The binder covered a mostly helical surface of a putative TetR-family transcriptional regulator from Mycobacteriales, where a patch of valine, proline, methionine and tyrosine lay alongside charged side chains and acidic loops. The starting design was a helical minibinder of 84 residues. All structures and binding effects described here were predicted by computation, and none was measured.

Target sequence: MASPSTPGSPTRASSPQRRTPATEVRANLIRAGRRILETDGVNGLTVRAVAKAAGVAPMGVYNHFDGKEGLLDALVSDAFVELGRVVATTEADATERLAHSGRAYRQFALDYPMLYALMFSADCDPSTEAAASAFDALADVIRYGQVAGVIRAGDPLELAMQVWSCVHGAVSLELADAGPPFIDPAQNYGAVIALIARGLRP

Starting binder sequence: MSEESERTYQRLRRAGARAESILRRKIEENPDDEEAISLLEALERAFPRVQRKIERRRAAGDDAGVADDLDEAEEQLEIFFENI

Co-folded model of the target and the binder:
Amino acid sequence: MASPSTPGSPTRASSPQRRTPATEVRANLIRAGRRILETDGVNGLTVRAVAKAAGVAPMGVYNHFDGKEGLLDALVSDAFVELGRVVATTEADATERLAHSGRAYRQFALDYPMLYALMFSADCDPSTEAAASAFDALADVIRYGQVAGVIRAGDPLELAMQVWSCVHGAVSLELADAGPPFIDPAQNYGAVIALIARGLRP
Amino acid sequence: MSEESERTYQRLRRAGARAESILRRKIEENPDDEEAISLLEALERAFPRVQRKIERRRAAGDDAGVADDLDEAEEQLEIFFENI
């Protein structure tokens, strides 16, 4: 076998025929898409931009995700799973567990405002399992409060939907900068959490 | 939708049909052309999605959304033609 160690061409040898495994390529595309979404918005998230950022040919986005639309679906699905993880709070005190869950929800939306907007857009089709994971995490916090006696009896899924409606509304108004300028959004959100807790009492 | 956007959409629809026709002919001439088969499958998954999005937003009167979708569709077809 002729030696490939001809020393005058290290740049040609510095990129061996190593292929990124398909799982790693998929993860790199997700990571790049998420970053571009937050820096440039959904319109800045183009197939060529994402592919360049992930170090793959543009056709790779079609092979892994069916283009931009499939990538957006995957981003939203991953976002719902992450949201479920952060709202699944674990304080022993049920009132604090619910309040922390509400604060984590807001922080997620403030950290990822473009992804948050996309999650609730009519244009995305996340997996049913991913969407359910966030809802179920909130319902578990509600169930914990019911067992602890600080949340009234009833269907925890219905109560979770009511809670989600309230925090979604508050966060959406905050992200849109839609409130009066004399209202502090963080203080208002704390008041919304307090309102929810009062409404959930037995 | 503006007259310009409608003309662009119809041009892109025709280009999509042309890309499909080229790929189907390649497969007819060589049924083992794995590259053409893979490209056709990817096109058939991706292009109808952006078409449905354009048509939905057109029906809703969302002209800005349609313009963005047309840019996406054009980029998509450019990429496919570069690989055909």

In the starting model, binder helix 2 presented R45, R49, K53, R56 and R57 to the target's acidic D66, E69, D73 and D123. Binder helix 3 ran across target V47, R48, P58, M59 and Y62.

Trial 1 made two changes in binder helix 3, E72S and E74Q. E72 had rested against target K68, close to the like charge of target E69, while E74 had no steady contact with the target. Predicted binding affinity following these changes turned out higher. S72 only grazed target K68 and E69, and binder Q76 now lay against target V47 and hydrogen-bonded to target Y62 and the K68 backbone. Binder I79 lost its contact with target Y62, as did binder F80 with target M59. Removing a carboxylate beside target E69 probably eased repulsion and made room for Q76, although neither change was tested alone. Both were carried forward.

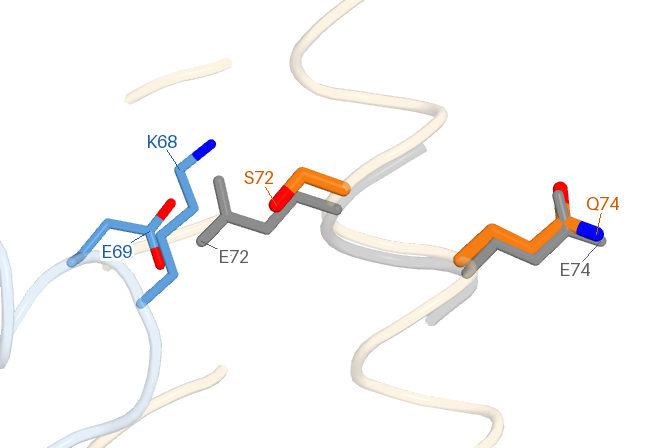
Binder changes E72S and E74Q, with old side chains in gray, new ones in orange, and target K68 and E69 in blue. Throughout, dashed lines are the polar contacts of just the one model drawn; the description keeps to bonds found in a majority of the models.

Trial 2 introduced R49M in binder helix 2, where the arginine had lain against target E69 and formed a salt bridge with target D73. With R49M, the binder appeared in the model to bind less tightly than the best design so far. Methionine kept the contact with E69 but could not pair with D73, and binder F80 regained its contact with target M59. A long side chain without the positive charge seemed insufficient on this acidic surface, and the change was dropped.

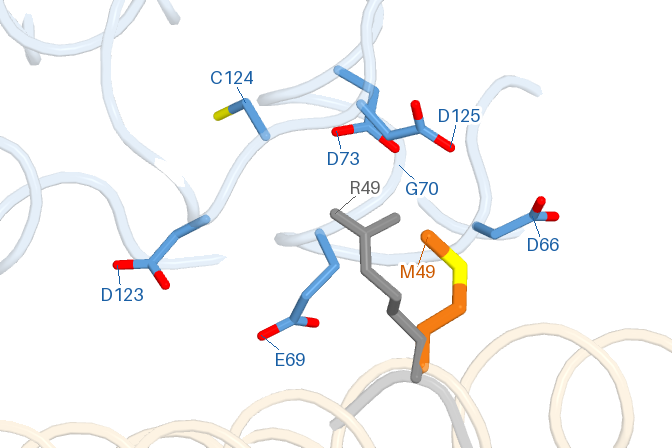
Binder change R49M, with target D66, E69, G70, D73 and D123 to D125.

Trial 3 placed D62R in the binder loop just before helix 3. The aspartate had made no lasting contact with the target. For the D62R variant, the interface was predicted to bind worse. R62 did not engage the target either. Binder A46 and R49 gained contacts with target D66, and binder R56 moved its salt bridge from target D123 to D125. These shifts did not clearly explain the loss. An aspartate just ahead of a helix often caps it, so the cost may have lain in the binder's own structure. D62 was kept.

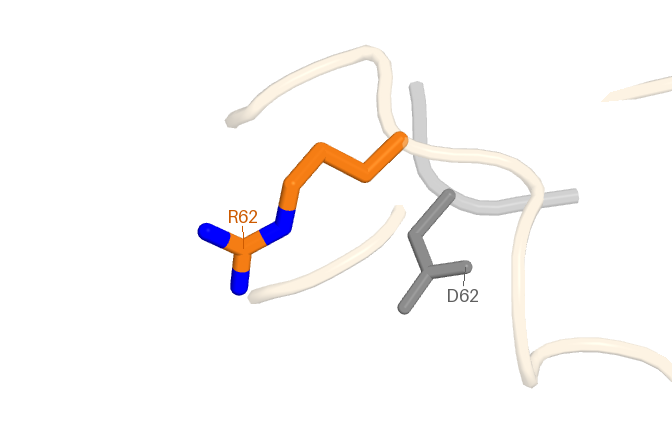
Binder change D62R, with no target residue near enough to be drawn.

Trial 4 made the change R57H in helix 2, replacing an arginine that had formed a salt bridge with target D123. This change in the binder strengthened its computed binding to the target. H57 hydrogen-bonded to D123, and new packing appeared between binder A46 and target D66, binder R56 and target A122, and binder F80 and target M59. The shorter histidine may have let the helix settle closer while still giving the aspartate a polar partner. R57H joined E72S and E74Q in the best design so far.

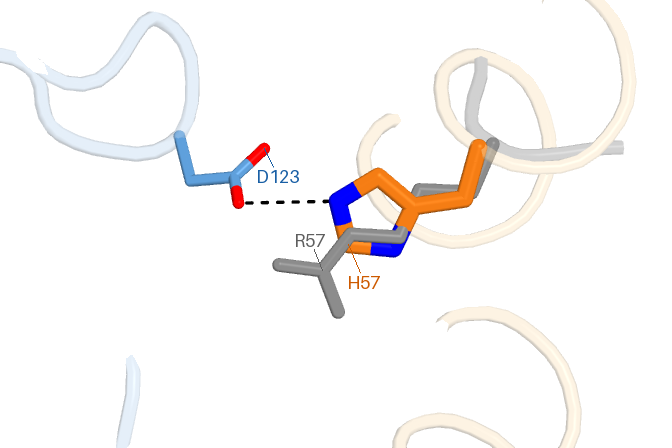
Binder change R57H, with target D123.

Trial 5 applied D62R to the design that now carried H57, in which binder D62 still had no steady target partner. Modeling suggested that, upon D62R, the binder lost a great deal of affinity for the target. This time R62 formed a salt bridge with target D123. Binder R49 gained contacts with target D66 and G70, and binder R56 paired with target D125 while leaving A122. Binder K53 lost both its salt bridge to target E69 and its packing against D123. The added arginine may have unsettled the loop or disturbed the existing charge pairs, at a cost that the new salt bridges did not repay. It was not adopted.

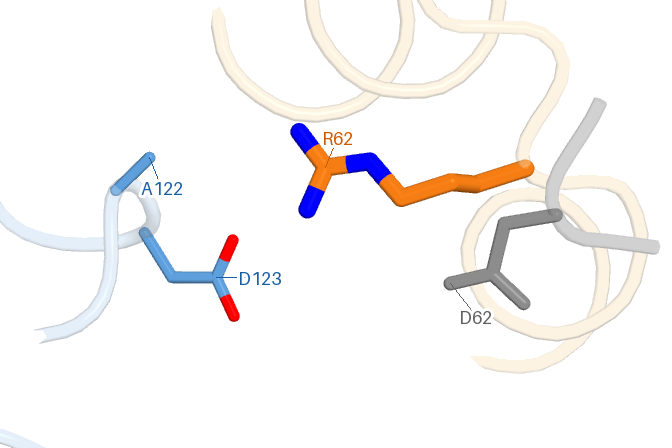
Binder change D62R, with target A122 and D123.

Trial 6 combined D62R with A15G in binder helix 1. Neither original residue had been in steady contact with the target. Computed affinity following the pair turned out lower than that of the best design so far. G15 stayed clear of the target, and R62 again paired with target D123. Binder R49 gained a salt bridge to target D66, binder K53 lost its own to target E69, and binder R56 left target A122 and D123 for D125. R56 had paired with D125 in every D62R variant, which suggested a recurring disturbance of the charge network. The contacts did not explain why the loss was milder than in trial 5. Both changes were set aside.

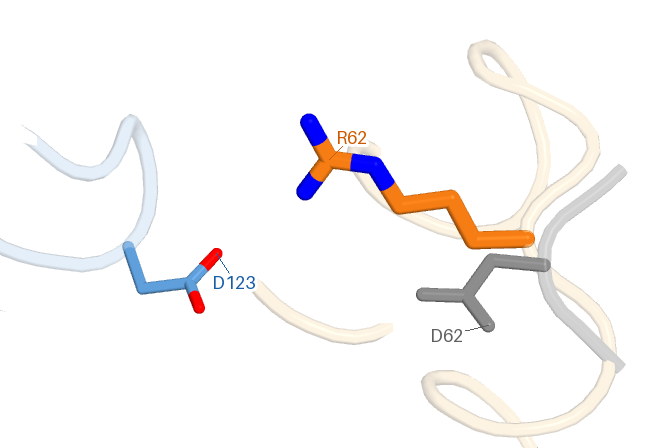
Binder change D62R in trial 6, with target D123.

Trial 7 introduced R45N in binder helix 2, where the arginine had both packed against target D66 and formed a salt bridge with it. With R45N, the modeled binder appeared to hold the target less tightly. Asparagine still touched D66, but the salt bridge was gone, as was the contact between binder R56 and target A122. As at binder position 49, the charge probably supplied something that contact alone could not. R45 stayed.

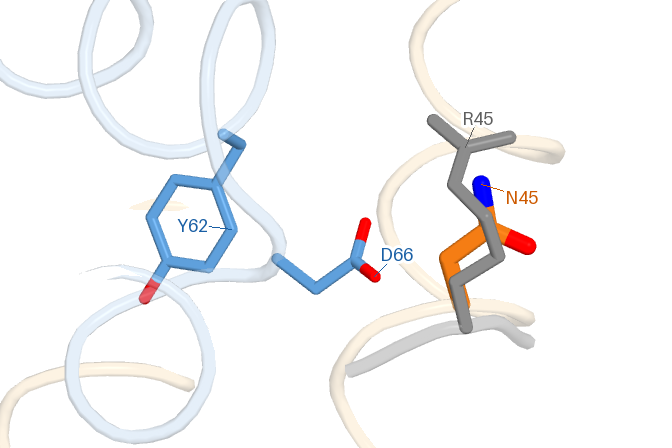
Binder change R45N, with target Y62 and D66.

Trial 8 made the change D68G in binder helix 3, removing a side chain that had rested on target N43 and hydrogen-bonded to it. For the D68G variant, the interface was predicted to bind about as well as before. Glycine only brushed N43, and binder A46 lost its contact with target D66. The hydrogen bond apparently added little, perhaps because water could satisfy the same polar groups. The best design so far kept D68.

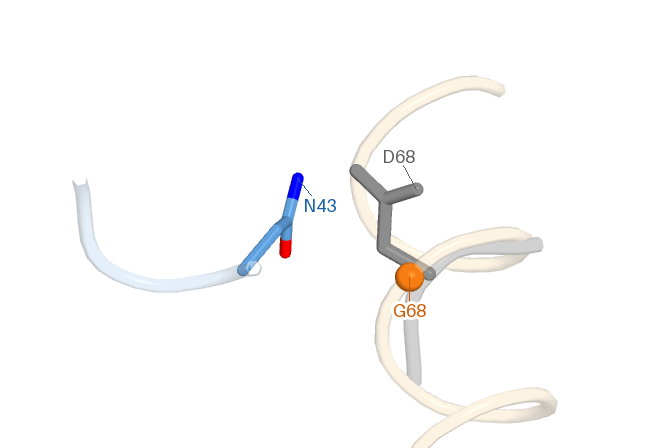
Binder change D68G, with target N43.

Trial 9 paired F47H in helix 2 with E78D in helix 3. Binder F47 had no steady target contact, and binder E78 had only grazed target R48. Together, these changes in the binder greatly weakened its predicted binding. H47 likewise stayed off the target, D78 remained at the fringe of R48, and binder A46 came away from target D66. Such small differences did not account for so large a loss. Histidine may have disrupted hydrophobic packing within the binder, and aspartate favors helices less than glutamate does, but the two effects could not be separated. Neither change was kept.

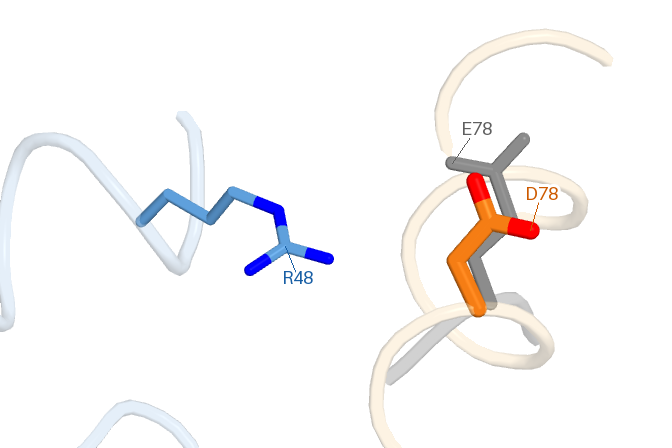
Binder change E78D, with target R48.

Trial 10 introduced R49Y. In the best design so far, binder R49 lay against target E69, formed a salt bridge with target D73 and hydrogen-bonded to the backbone of target D123. Modeling suggested that, upon R49Y, the binder's affinity fell sharply. The tyrosine packed against target D66, E69 and G70 and hydrogen-bonded to D73. Binder E78 gained a salt bridge with target R48, but binder K53 lost its pairing with target E69, and binder R56 left target A122. Together with R49M, this suggested that the site needed a positive charge, and the rigid ring may also have crowded its neighbors. R49 was retained.

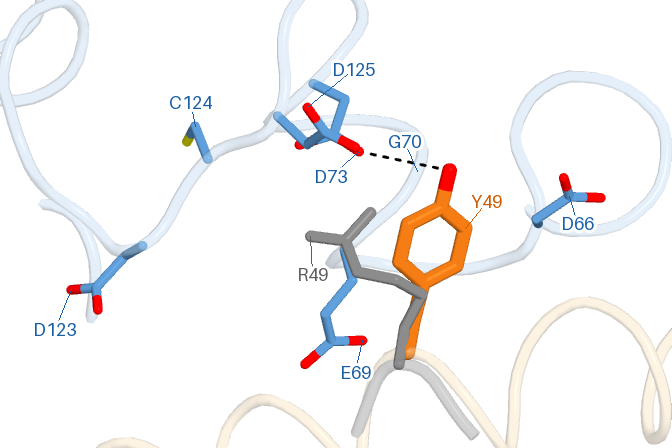
Binder change R49Y, with target D66, E69, G70, D73 and D123 to D125.

Trial 11 made the change D63E at the start of binder helix 3, where the aspartate had no regular contact with the target. Predicted affinity following D63E turned out essentially unchanged. The glutamate found no target partner either, and binder A46 lost its contact with target D66. Keeping the same charge at a position outside the interface probably altered little. The change was not carried forward.

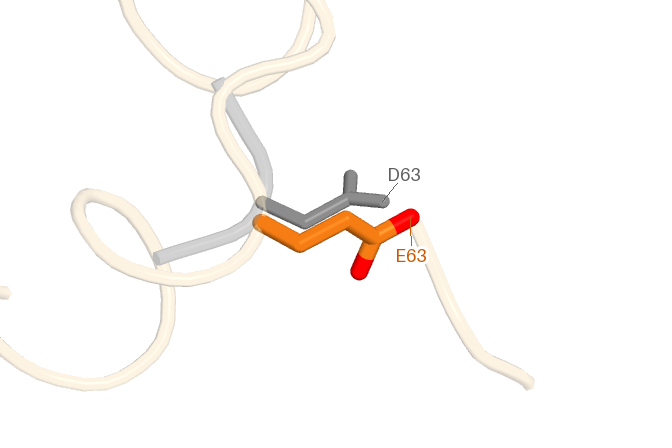
Binder change D63E, with no target residue near enough to be drawn.

Trial 12 combined I79V and E82N in binder helix 3. I79 had nestled among target V47, R48, P58 and M59, and E82 had formed a salt bridge with target R48. With these changes, the binder was predicted to bind far less tightly. It could no longer be placed reliably on the target, so no new contacts could be assigned. The smaller valine may have underfilled the hydrophobic patch, and asparagine lacked the charge to pair with R48. Either or both could have been responsible, and both were discarded.

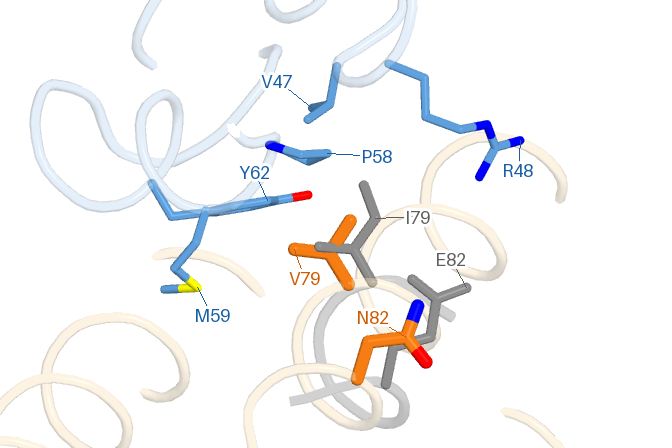
Binder changes I79V and E82N, with target V47, R48, P58, M59 and Y62.

Trial 13 combined E75Y and I79E. Binder E75 had engaged target R48 through packing, a salt bridge and a hydrogen bond to its backbone, while binder I79 had sat against target V47, R48, P58 and M59. For this variant, the interface was computed to bind far worse. Again the model gave no trustworthy arrangement of the two proteins. A carboxylate on a largely nonpolar patch would be costly to strip of water, and tyrosine could not reproduce the charge pairing of E75, though the share of each change was unknown. Neither was adopted.

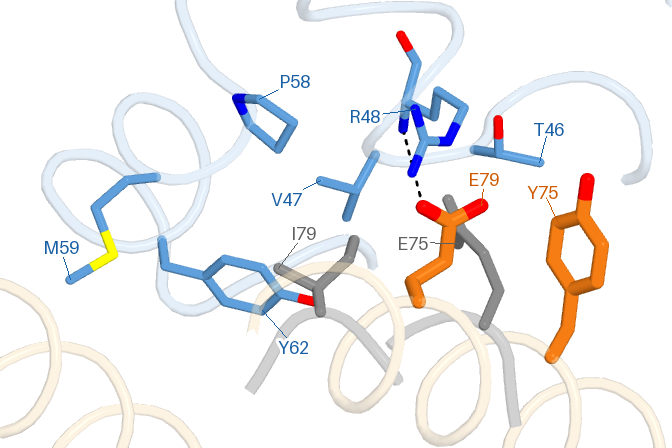
Binder changes E75Y and I79E, with target T46, V47, R48, P58, M59 and Y62.

Trial 14 introduced L39R in helix 2, where the leucine had leaned against target M59. This change in the binder weakened its modeled binding to the target. Arginine still touched M59 and no other contacts shifted, so the contacts alone gave no explanation. The nonpolar methionine was probably better matched by leucine than by a flexible, charged side chain. L39 remained.

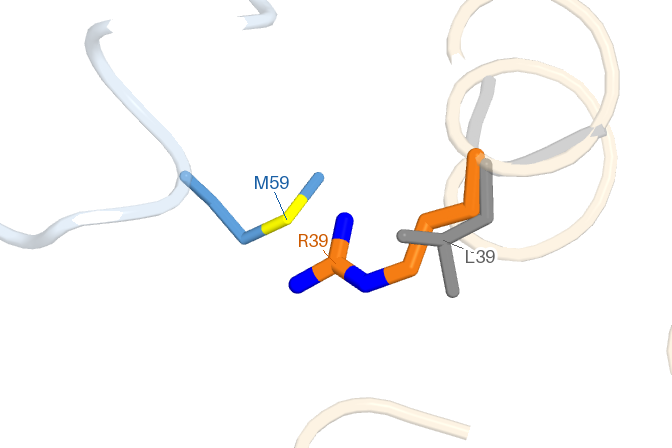
Binder change L39R, with target M59.

Trial 15 made two changes in binder helix 1, R18E and E29A, at positions with no steady target contact. Modeling suggested that, upon these changes, the binder gained affinity for the target. Neither new residue engaged the target, and the only difference at the interface was that binder F80 left target M59, which did not explain the gain. A shift in the binder's charge distribution or helix stability was possible, but neither change could be credited alone. Both were kept.

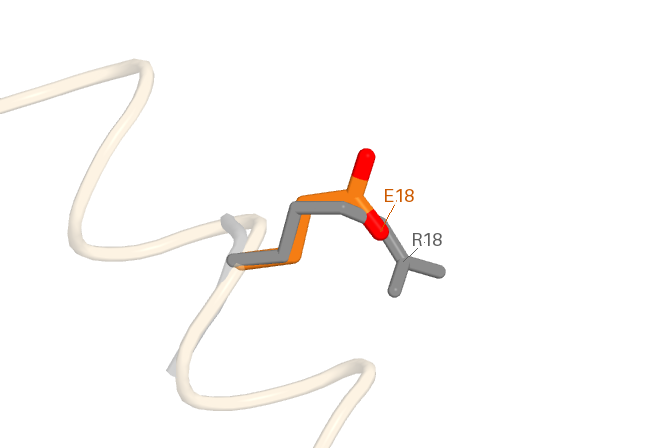
Binder change R18E, with no target residue near enough to be drawn.

The design from trial 15 was the best overall, carrying R18E, E29A, R57H, E72S and E74Q. It was predicted to bind far better than the starting design, and its interface was modeled with confidence.

Final binder sequence: MSEESERTYQRLRRAGAEAESILRRKIEANPDDEEAISLLEALERAFPRVQRKIERHRAAGDDAGVADDLDSAQEQLEIFFENI

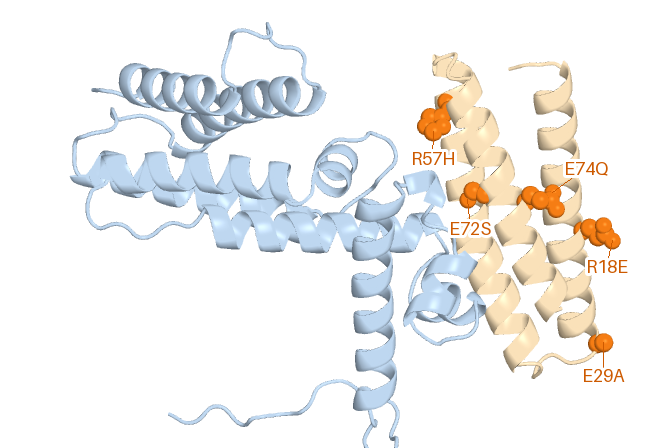
The whole final complex, with the target in pale blue, the binder in pale orange, and side chains that differ from the start as orange spheres.

The predictions favored a binder that met the target's acidic surface with well-placed positive charges. Arginine at binder positions 45 and 49, paired with target D66 and D73 respectively, did better than each neutral replacement tried. Binder K53 and R56, never varied, paired with target E69 and D123, while at binder position 57 a hydrogen-bonding histidine was preferred to arginine. On the nonpolar patch, the models favored leucine at binder position 39 against target M59, and isoleucine at 79 against target V47, P58 and M59, flanked by binder E75 and E82 holding target R48. The evidence for positions 75, 79 and 82 came only from paired changes, as did that for a small neutral residue at binder position 72, beside a Q76 that hydrogen-bonded to target Y62. Binder positions 63 and 68 tolerated the changes tried.

The predictions disfavored charged side chains on the nonpolar patch, loss of the charges facing target D66 and D73, arginine at binder position 62, and the combination of F47H with E78D. New contacts did not by themselves improve predicted binding, and residues that made no steady contact with the target could still shift it in either direction.